Engineer: The target is a bacterial HicA family toxin from a type II toxin-antitoxin system: MKLSLKIGPSKKMEKLVESVGWTYLRPGPGSHKIFEHPDFNYHISIPYSRKDMDKGMWNKLLKQAGLK

The starting antibody Fv is: VH: QVQLVQSGAEVKKPGSSVKVSCKASGGSLYLSVLSWVRQAPGQGLEWMGWIIPLLSTTNYAQKFQGRVIITADESSNTAYMELNSLKSEDTAVYYCAKGDAVIINELEVDVHFDFDIWGQGTMVTVSS VL: DIVLTQTPLSLPVSLGDQASISCRSSQSLLDSDGNTQLHWYLQKPGQSPKLLIYKVSNRASGVPDRFSGSGSGTDFTLKISRVEAEDLGVYFCSQSLEDSSLTFGAGTKLELK

Folding the sequences together gives this model.
Amino acid sequence: MKLSLKIGPSKKMEKLVESVGWTYLRPGPGSHKIFEHPDFNYHISIPYSRKDMDKGMWNKLLKQAGLK
Amino acid sequence: QVQLVQSGAEVKKPGSSVKVSCKASGGSLYLSVLSWVRQAPGQGLEWMGWIIPLLSTTNYAQKFQGRVIITADESSNTAYMELNSLKSEDTAVYYCAKGDAVIINELEVDVHFDFDIWGQGTMVTVSS
Amino acid sequence: DIVLTQTPLSLPVSLGDQASISCRSSQSLLDSDGNTQLHWYLQKPGQSPKLLIYKVSNRASGVPDRFSGSGSGTDFTLKISRVEAEDLGVYFCSQSLEDSSLTFGAGTKLELK
């Protein structure tokens, strides 16, 4: 059954990437958190404390995390 | 593989409440639909409601609307079902069951209500 | 609510028999994506339900190929080609057409003669 996904705050994206095995590694530049995953040869950077993420960044992070 | 482990059996008096827990291991409840289904002794299965933590969405069967509260705590990977104003007819085994919530694009999640993982069940007995 | 009517309610068999269980819905279970949202569960004595078949005919992981599902619209069938002792228990059909109203059939008890 297809249900609507709403773009959410930074904390929602953090929960998403953690749910598929990404773990917090360290702070990043510009108020970001850096995450790592054993199956990926790159890190992902998630903005800190944003209430609403822009659609482009949301989609980019989903793709980088292997969620789409 | 994902497992669901439920809290232990409870004996309750009419008019009281019960809260049953369902802890997941081997996978995240955040990307799941988590449903509660009950079975009275010698009877069939009755759906009570579900939660999808990713969507911050709950839904309750009309029969239980106003008496049931389903929640999830993502930090402990645990879902809860609270049933209020207990009656003898509420004597049953309560199951949690999960399907997958799969992100298919930035606007849609495909939610699978064919439940492939079930908890062991929690007997709740309501008697005077 | 969508009503699922299972027949028979009790099915006595001998081991090695073919078994056939019917589930009929009060309305079509075909969704807007072209999927028919009809599933089958087995509950063995003293155990939780286990998914056997999803979306009419797809066997869940680990389910033997002696189980098959068929049907369309409102009429559905679960077949067991040769009943084994581990197949005894209660079979439930379930529908998930609408996210606000999931329902189960009353169950069919598969038991030895």
């Amino acid at each position: 059954m297809k249900l609507s996904l709403k773009i959410g705050p930074s904390k929602k994206m953090e929960k998403l990437v953690e749910s598929v095995g990404w773990t917090y590694l360290r702070p990043g530049p510009g108020s970001h958190k850096i995450f790592e995953h054993p199956d990926f040869n790159y890190h992902i950077s998630i903005p800190y404390s944003r209430k609403d993420m822009d659609k482009g960044m949301w989609n980019k992070l989903l793709k980088q995390a292997g969620l789409k | 593989q994902v497992q669901l482990v439920q809290s232990g059996a409870e004996v309750k008096k009419p008019g009281s409440s019960v809260k049953v827990s369902c802890k997941a291991s081997g996978g995240s409840l955040y990307l799941s639909v988590l449903s509660w289904v009950r079975q009275a002794p010698g009877q069939g299965l009755e759906w009570m409601g579900w939660i999808i933590p990713l969507l911050s969405t709950t839904n309750y069967a009309q029969k239980f609307q106003g008496r049931v509260i389903i929640t999830a705590d993502e930090s402990s990977n645990t879902a809860y079902m609270e049933l209020n104003s207990l009656k003898s007819e509420d004597t049953a085994v309560y199951y949690c069951a999960k399907g997958d919530a799969v992100i298919i694009n930035e606007l849609e999640v495909d939610v699978h209500f064919d439940f492939d993982i079930w908890g062991q069940g929690t007997m709740v007995t309501v008697s005077s | 609510d969508i009503v699922l009517t299972q027949t028979p309610l009790s099915l006595p068999v001998s081991l090695g028999d073919q078994a056939s269980i019917s589930c009929r819905s009060s309305q079509s279970l075909l969704d807007s994506d072209g999927n028919t949202q009809l599933h089958w569960y087995l509950q063995k004595p003293g155990q939780s339900p286990k998914l056997l078949i999803y979306k009419v005919s797809n066997r869940a992981s680990g389910v033997p190929d002696r189980f098959s599902g068929s049907g369309s619209g409102t009429d559905f069938t679960l077949k067991i080609s040769r009943v084994e002792a581990e197949d005894l228990g209660v079979y439930f059909c379930s529908q998930s057409l609408e996210d606000s109203s999931l329902t189960f059939g009353a169950g069919t008890k598969l038991e030895l003669k």

How does it sit?

Analyst: All structures and binding effects here are computed, not measured, and may be mistaken. Numbering runs sequentially along each chain, and binder residues are labelled heavy or light.

CDR-H3 lies along the target's N-terminal strand, with heavy Leu107, Val109 and Val111 forming backbone hydrogen bonds to target Leu5, Leu3 and Met1. Heavy Leu54, Leu55 and Ile103 cover a patch of target leucines. Heavy Ser28, Tyr30 and Leu31 meet a helix around target Ser19, while heavy Glu74 and Glu106 form salt bridges with target Lys15 and Lys68.

Engineer: Before I order heavy Val109Pro/Phe113Gln, does it hurt binding?

Analyst: Yes, predicted binding suffers badly. Heavy Val109 bonds to target Leu3 and touches Leu5, and heavy Phe113 rests against target Met1. The variant has no reliable pose. Proline lacks a backbone NH and could disrupt strand pairing, but either substitution may be responsible.

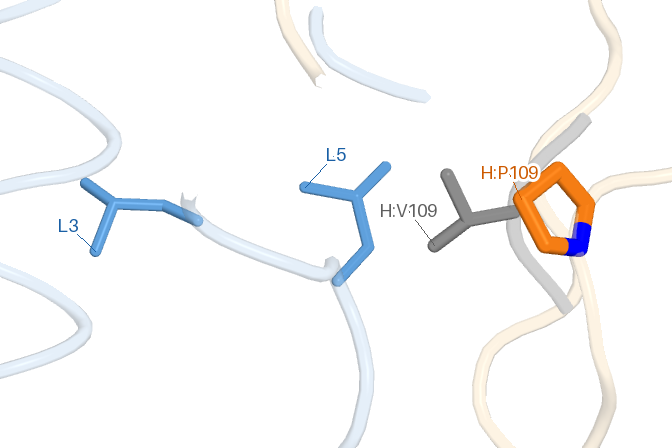
Heavy Val109Pro beside target Leu3 and Leu5, with the old side chain gray, the new one orange and target residues blue. In every panel, a dashed line is a polar contact in that particular model; the text follows the consensus of the predictions, so the two can differ.

Engineer: Does heavy Asp110Asn/light Asp99Glu give better affinity than the starting design?

Analyst: No, predicted affinity is about equal. Heavy Asn110 keeps the hydrogen bond to the target Met1 backbone, which apparently needs no negative charge. Light Glu99 touches that methionine as aspartate does.

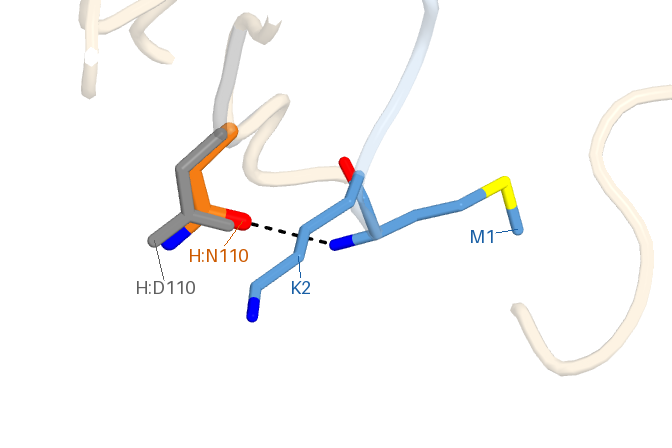
Heavy Asp110Asn with target Met1 and Lys2.

Engineer: Tell me whether heavy Ser28Gln/heavy Glu106Ile/light Leu97Gln affects binding.

Analyst: It seems to: modelled binding weakens. Originally, heavy Ser28 meets target Ser19, heavy Glu106 engages target Lys55 and Lys68, and light Leu97 grazes target Met1. The variant cannot be placed with confidence, so the cause stays open.

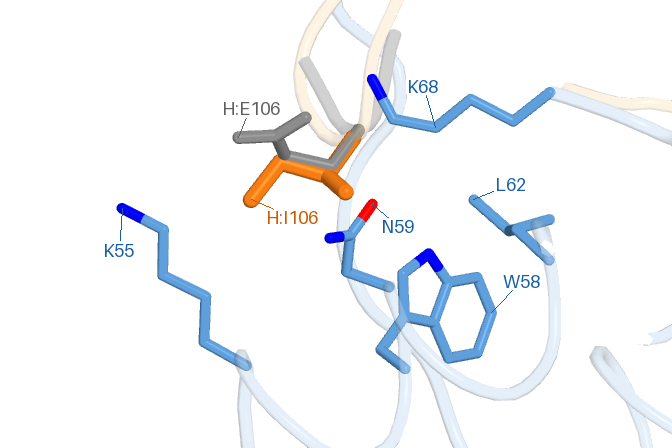
Heavy Glu106Ile among target Lys55, Trp58, Asn59 and Lys68.

Engineer: Is binding diminished with heavy Val109Ile/heavy Asp110Thr/light Asp99Ser?

Analyst: No, it is predicted to be undiminished. Heavy Ile109 keeps its backbone bond and adds packing against target Leu3, heavy Ile103 reaches target Leu67, and light Ser99 still meets target Met1. However, heavy Thr110 and Leu54 lack the earlier hydrogen bonds to target Met1 and Lys12. Gains and losses may cancel.

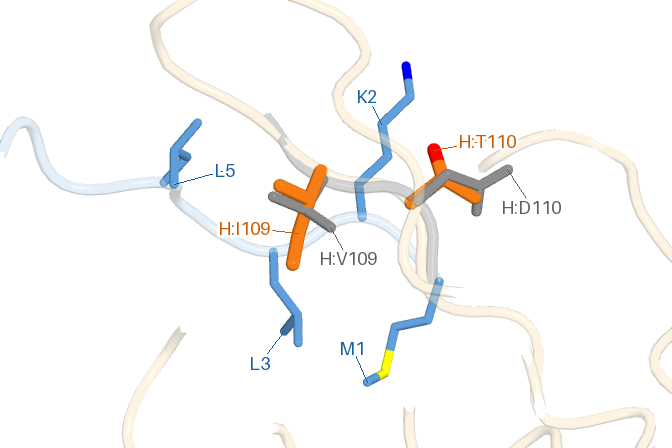
Heavy Val109Ile/Asp110Thr along target Met1, Lys2, Leu3 and Leu5.

Engineer: Does heavy Tyr30Asp/Ile104Trp enhance binding?

Analyst: No, it reduces predicted binding, so the starting design remains the current lead. Heavy Tyr30 spans target Lys15, Leu16 and Ser19, and heavy Ile104 touches target Lys2. Aspartate may cover the helix poorly, or tryptophan may crowd the strand, but no dependable pose shows which.

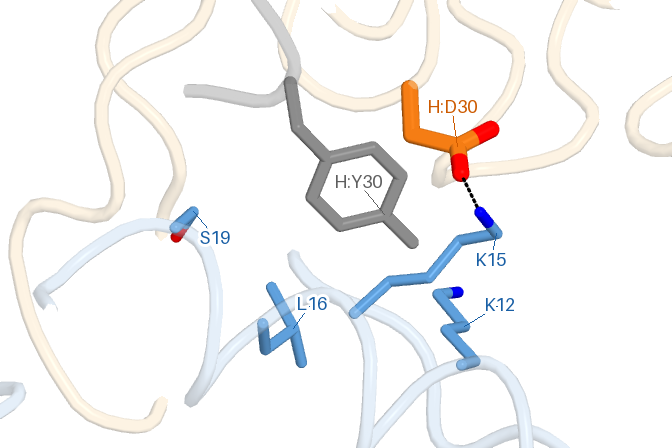
Heavy Tyr30Asp facing target Lys12, Lys15, Leu16 and Ser19.

Engineer: Before heavy Leu31Ile/light Ser96Leu goes on the order sheet, does it hurt binding?

Analyst: No, it is actually predicted to help, and this becomes the current lead. Heavy Ile31 keeps the contact with target Ser19. Light Leu96 settles against target Met1, which serine only brushes. Better hydrophobic cover for methionine is a plausible reason, though neither substitution is tested alone.

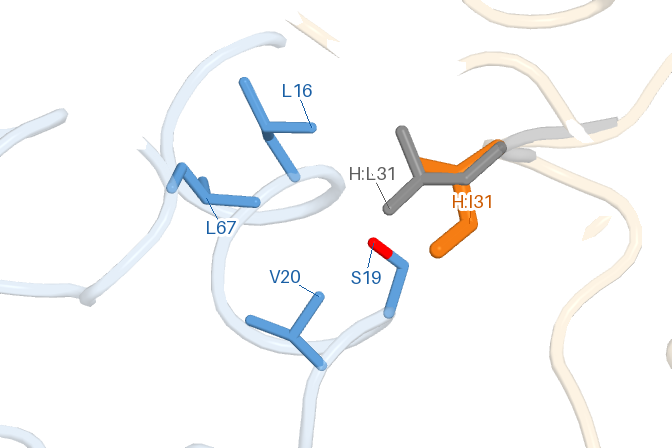
Heavy Leu31Ile near target Leu16, Ser19, Val20 and Leu67.

Engineer: Does heavy Glu106Ile alone give better affinity than the current lead?

Analyst: No, computed affinity is about equal, and the lead stands. Isoleucine gives up the salt bridge to target Lys68, keeps contact with target Lys55 and Asn59, and adds Trp58. Nonpolar contact may compensate for the lost charge pair.

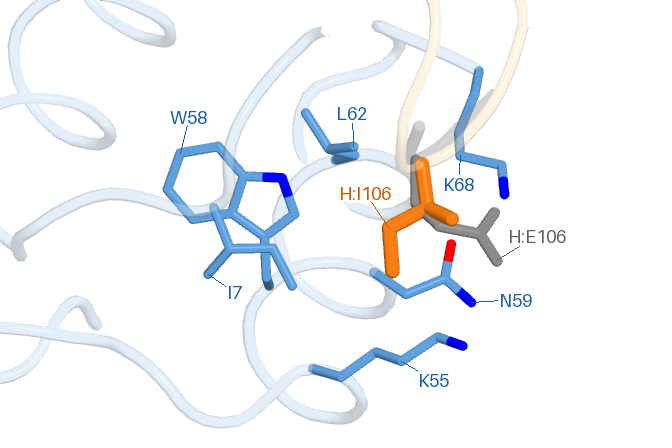
Heavy Glu106Ile with target Ile7, Lys55, Trp58, Asn59 and Lys68.

Engineer: Tell me whether heavy Glu106Ile/light Glu98Thr/light Asp99Pro affects binding.

Analyst: It seems to: predicted binding improves, and all three carry forward. Heavy Ile106 makes the same trade as before. Light Pro99 now sits against target Met1, which the previous lead's aspartate only grazes, while light position 98 stays peripheral. The preceding round suggests that the light substitutions matter, without separating them.

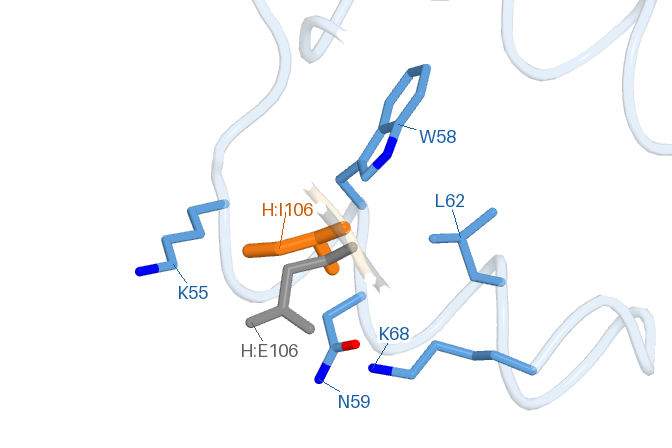
Heavy Glu106Ile beside target Lys55, Trp58, Asn59 and Lys68.

Engineer: Is binding diminished with heavy Tyr30Asn/heavy Leu54Phe/light Asp33Glu?

Analyst: Yes, predicted binding is greatly diminished. In the lead, heavy Tyr30 covers the helix, heavy Leu54 touches target Leu5 and Leu16, and light Asp33 meets target Lys2. No trustworthy pose emerges. Both variants replacing the tyrosine fare poorly, which hints that its ring matters, but both carry other substitutions.

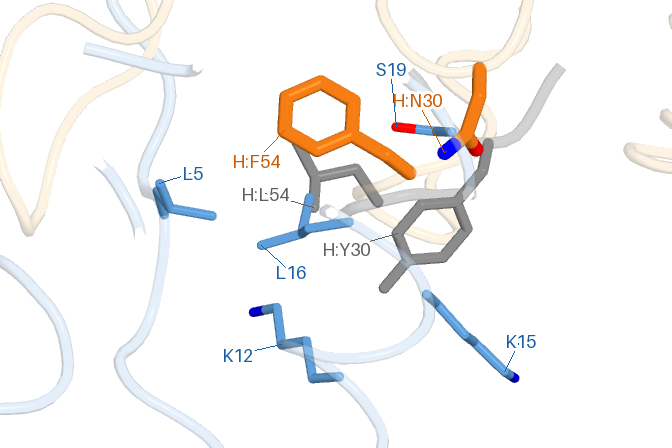
Heavy Tyr30Asn/Leu54Phe with target Leu5, Lys12, Lys15, Leu16 and Ser19.

Engineer: Does heavy Ile31Met/heavy Leu55Phe/light Asp33Leu enhance binding?

Analyst: No, it sharply reduces modelled binding. Heavy Met31 adds target Leu16 to its Ser19 contact, and heavy Phe55 adds target Ser4 to Leu3 and Leu5. Meanwhile, light Leu33 loses target Lys2, and heavy Ile103 exchanges target Leu16 for Leu67. The new side chains may disturb a close fit, though the contacts hardly explain so large a drop.

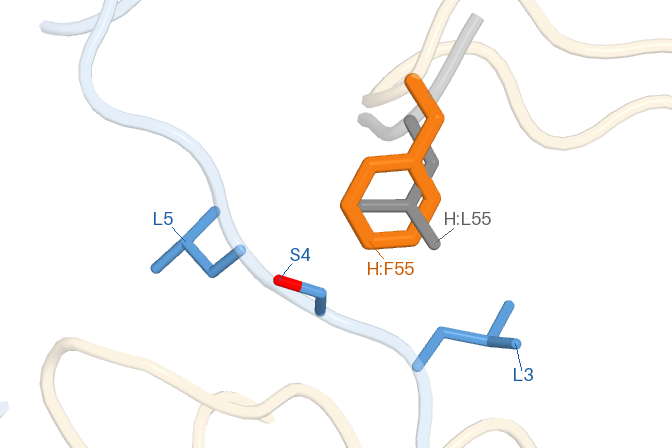
Heavy Leu55Phe beside target Leu3, Ser4 and Leu5.

Engineer: Before I order heavy Ile31Ala, does it hurt binding?

Analyst: Yes, predicted binding suffers severely. Isoleucine rests against target Ser19, whereas the alanine variant finds no convincing placement. This substitution stands alone, so the position clearly matters to the prediction. Alanine is probably too small to fill the space or support the loop.

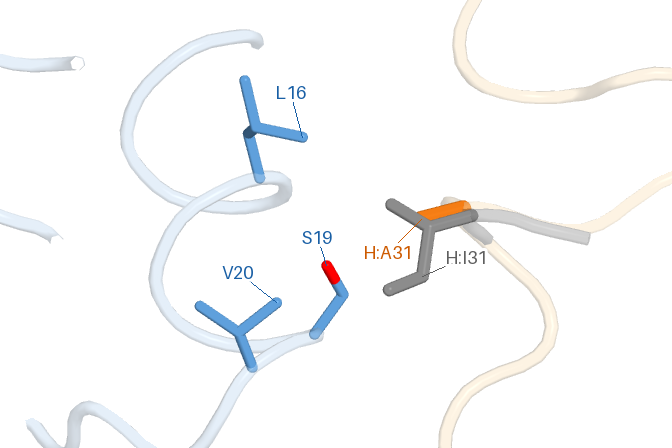
Heavy Ile31Ala near target Leu16, Ser19 and Val20.

Engineer: Does heavy Leu55Phe/Val111Ala give better affinity than the current lead?

Analyst: No, expected affinity is far poorer, and the pose is uncertain. Both original residues touch target Leu3, and heavy Val111 also bonds to the target Met1 backbone. Phenylalanine may crowd the strand while alanine leaves it exposed, but their effects cannot be separated.

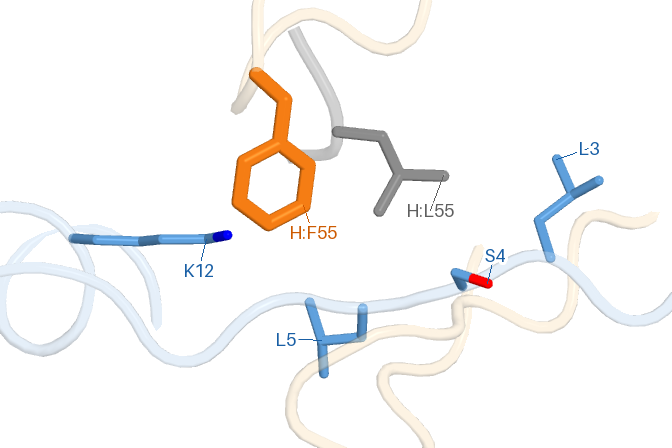
Heavy Leu55Phe, laid onto the earlier design's pose, with target Leu3, Ser4, Leu5 and Lys12.

Engineer: Tell me whether heavy Asp110Tyr/Phe113Leu affects binding.

Analyst: It seems to: computed binding weakens. Heavy Tyr110 keeps the hydrogen bond to target Met1 and adds packing there, and heavy Leu113 still touches that residue. Heavy Val111 and Ile103 gain packing against target Met1 and Leu67, respectively. These contacts do not explain the loss.

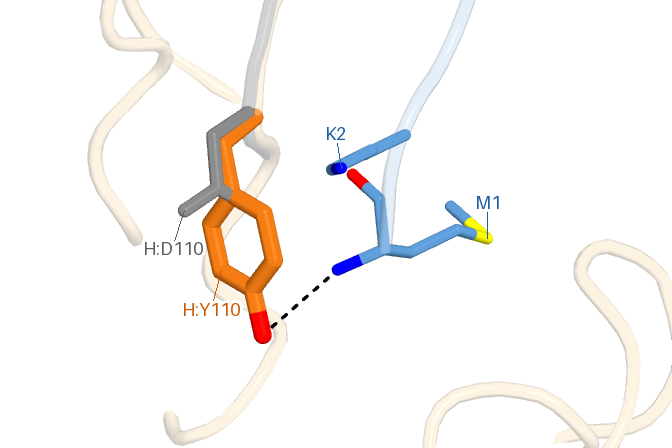
Heavy Asp110Tyr with target Met1 and Lys2.

Engineer: Is binding diminished with heavy Asn105Asp?

Analyst: No, predicted binding is enhanced, and this becomes the current lead. Asparagine only skims target Leu5, whereas aspartate forms a salt bridge with target Lys68. Heavy Leu107 and Glu108 also gain contacts with target Ile7 and Lys2. The likely benefit is that target Lys68 regains an acidic partner, having lost one with heavy Glu106Ile.

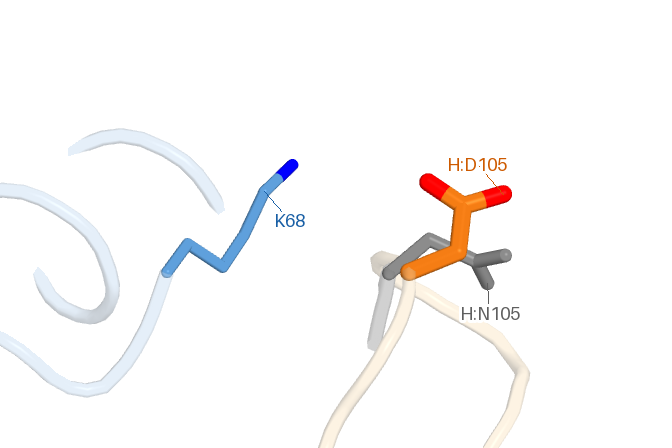
Heavy Asn105Asp with target Lys68.

Engineer: Does heavy Asp110Tyr alone enhance binding?

Analyst: No, predicted binding is essentially unaltered, so aspartate stays. Tyrosine retains the bond to the target Met1 backbone and lies against target Met1 and Lys2 without evident benefit. This points toward heavy Phe113Leu as the liability in the earlier pair, although the lead has since changed.

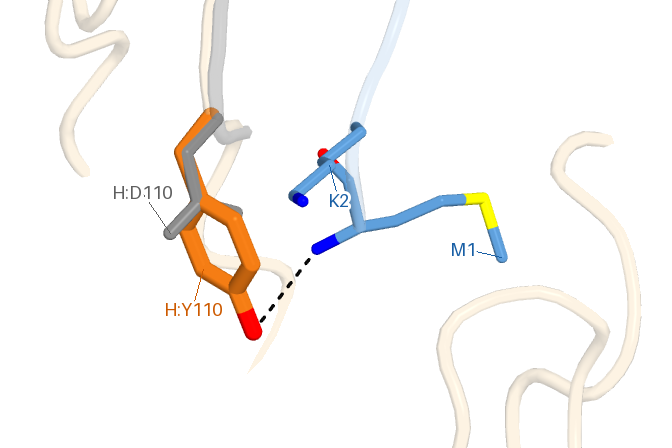
Heavy Asp110Tyr beside target Met1 and Lys2.

Engineer: Which design comes out best overall?

Analyst: The one carrying heavy Leu31Ile/Asn105Asp/Glu106Ile and light Ser96Leu/Glu98Thr/Asp99Pro. It is predicted to bind far better than the start, with moderate confidence in the modelled interface.

Its sequence is: VH: QVQLVQSGAEVKKPGSSVKVSCKASGGSLYISVLSWVRQAPGQGLEWMGWIIPLLSTTNYAQKFQGRVIITADESSNTAYMELNSLKSEDTAVYYCAKGDAVIIDILEVDVHFDFDIWGQGTMVTVSS VL: DIVLTQTPLSLPVSLGDQASISCRSSQSLLDSDGNTQLHWYLQKPGQSPKLLIYKVSNRASGVPDRFSGSGSGTDFTLKISRVEAEDLGVYFCSQLLTPSSLTFGAGTKLELK

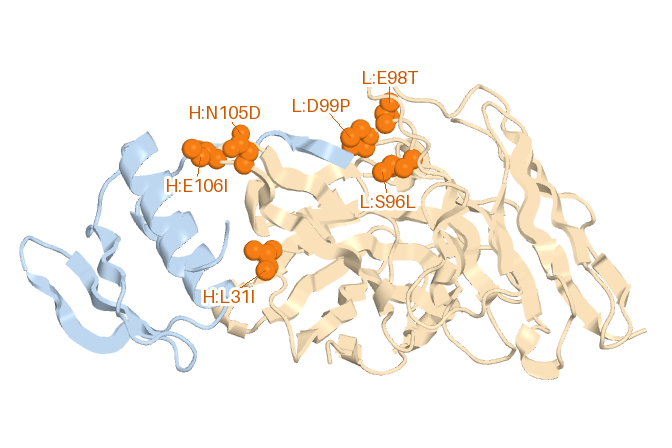
The whole final complex, with the target pale blue, the binder pale orange and side chains that differ from the start as orange spheres.

Engineer: What does this target want from a binder?

Analyst: The predictions favor backbone pairing with its N-terminal strand through heavy Leu107, Val109 and Val111, with aliphatic heavy Leu54, Leu55 and Ile103 covering its leucines. They favor nonpolar surroundings for target Met1, supplied by heavy Phe113 and light Leu96 and Pro99. At the helix, they support a sizeable branched side chain at heavy 31 and probably an aromatic at heavy 30. Acids at heavy 74 and 105 pair with target Lys15 and Lys68, while heavy 106 can be hydrophobic and heavy 110 tolerates variety.

The clearest thing to avoid is alanine at heavy 31. Proline in the paired strand, phenylalanine at heavy 54 or 55, and smaller side chains at heavy 30, 111 or 113 also look unfavorable, though that evidence comes only from combined substitutions.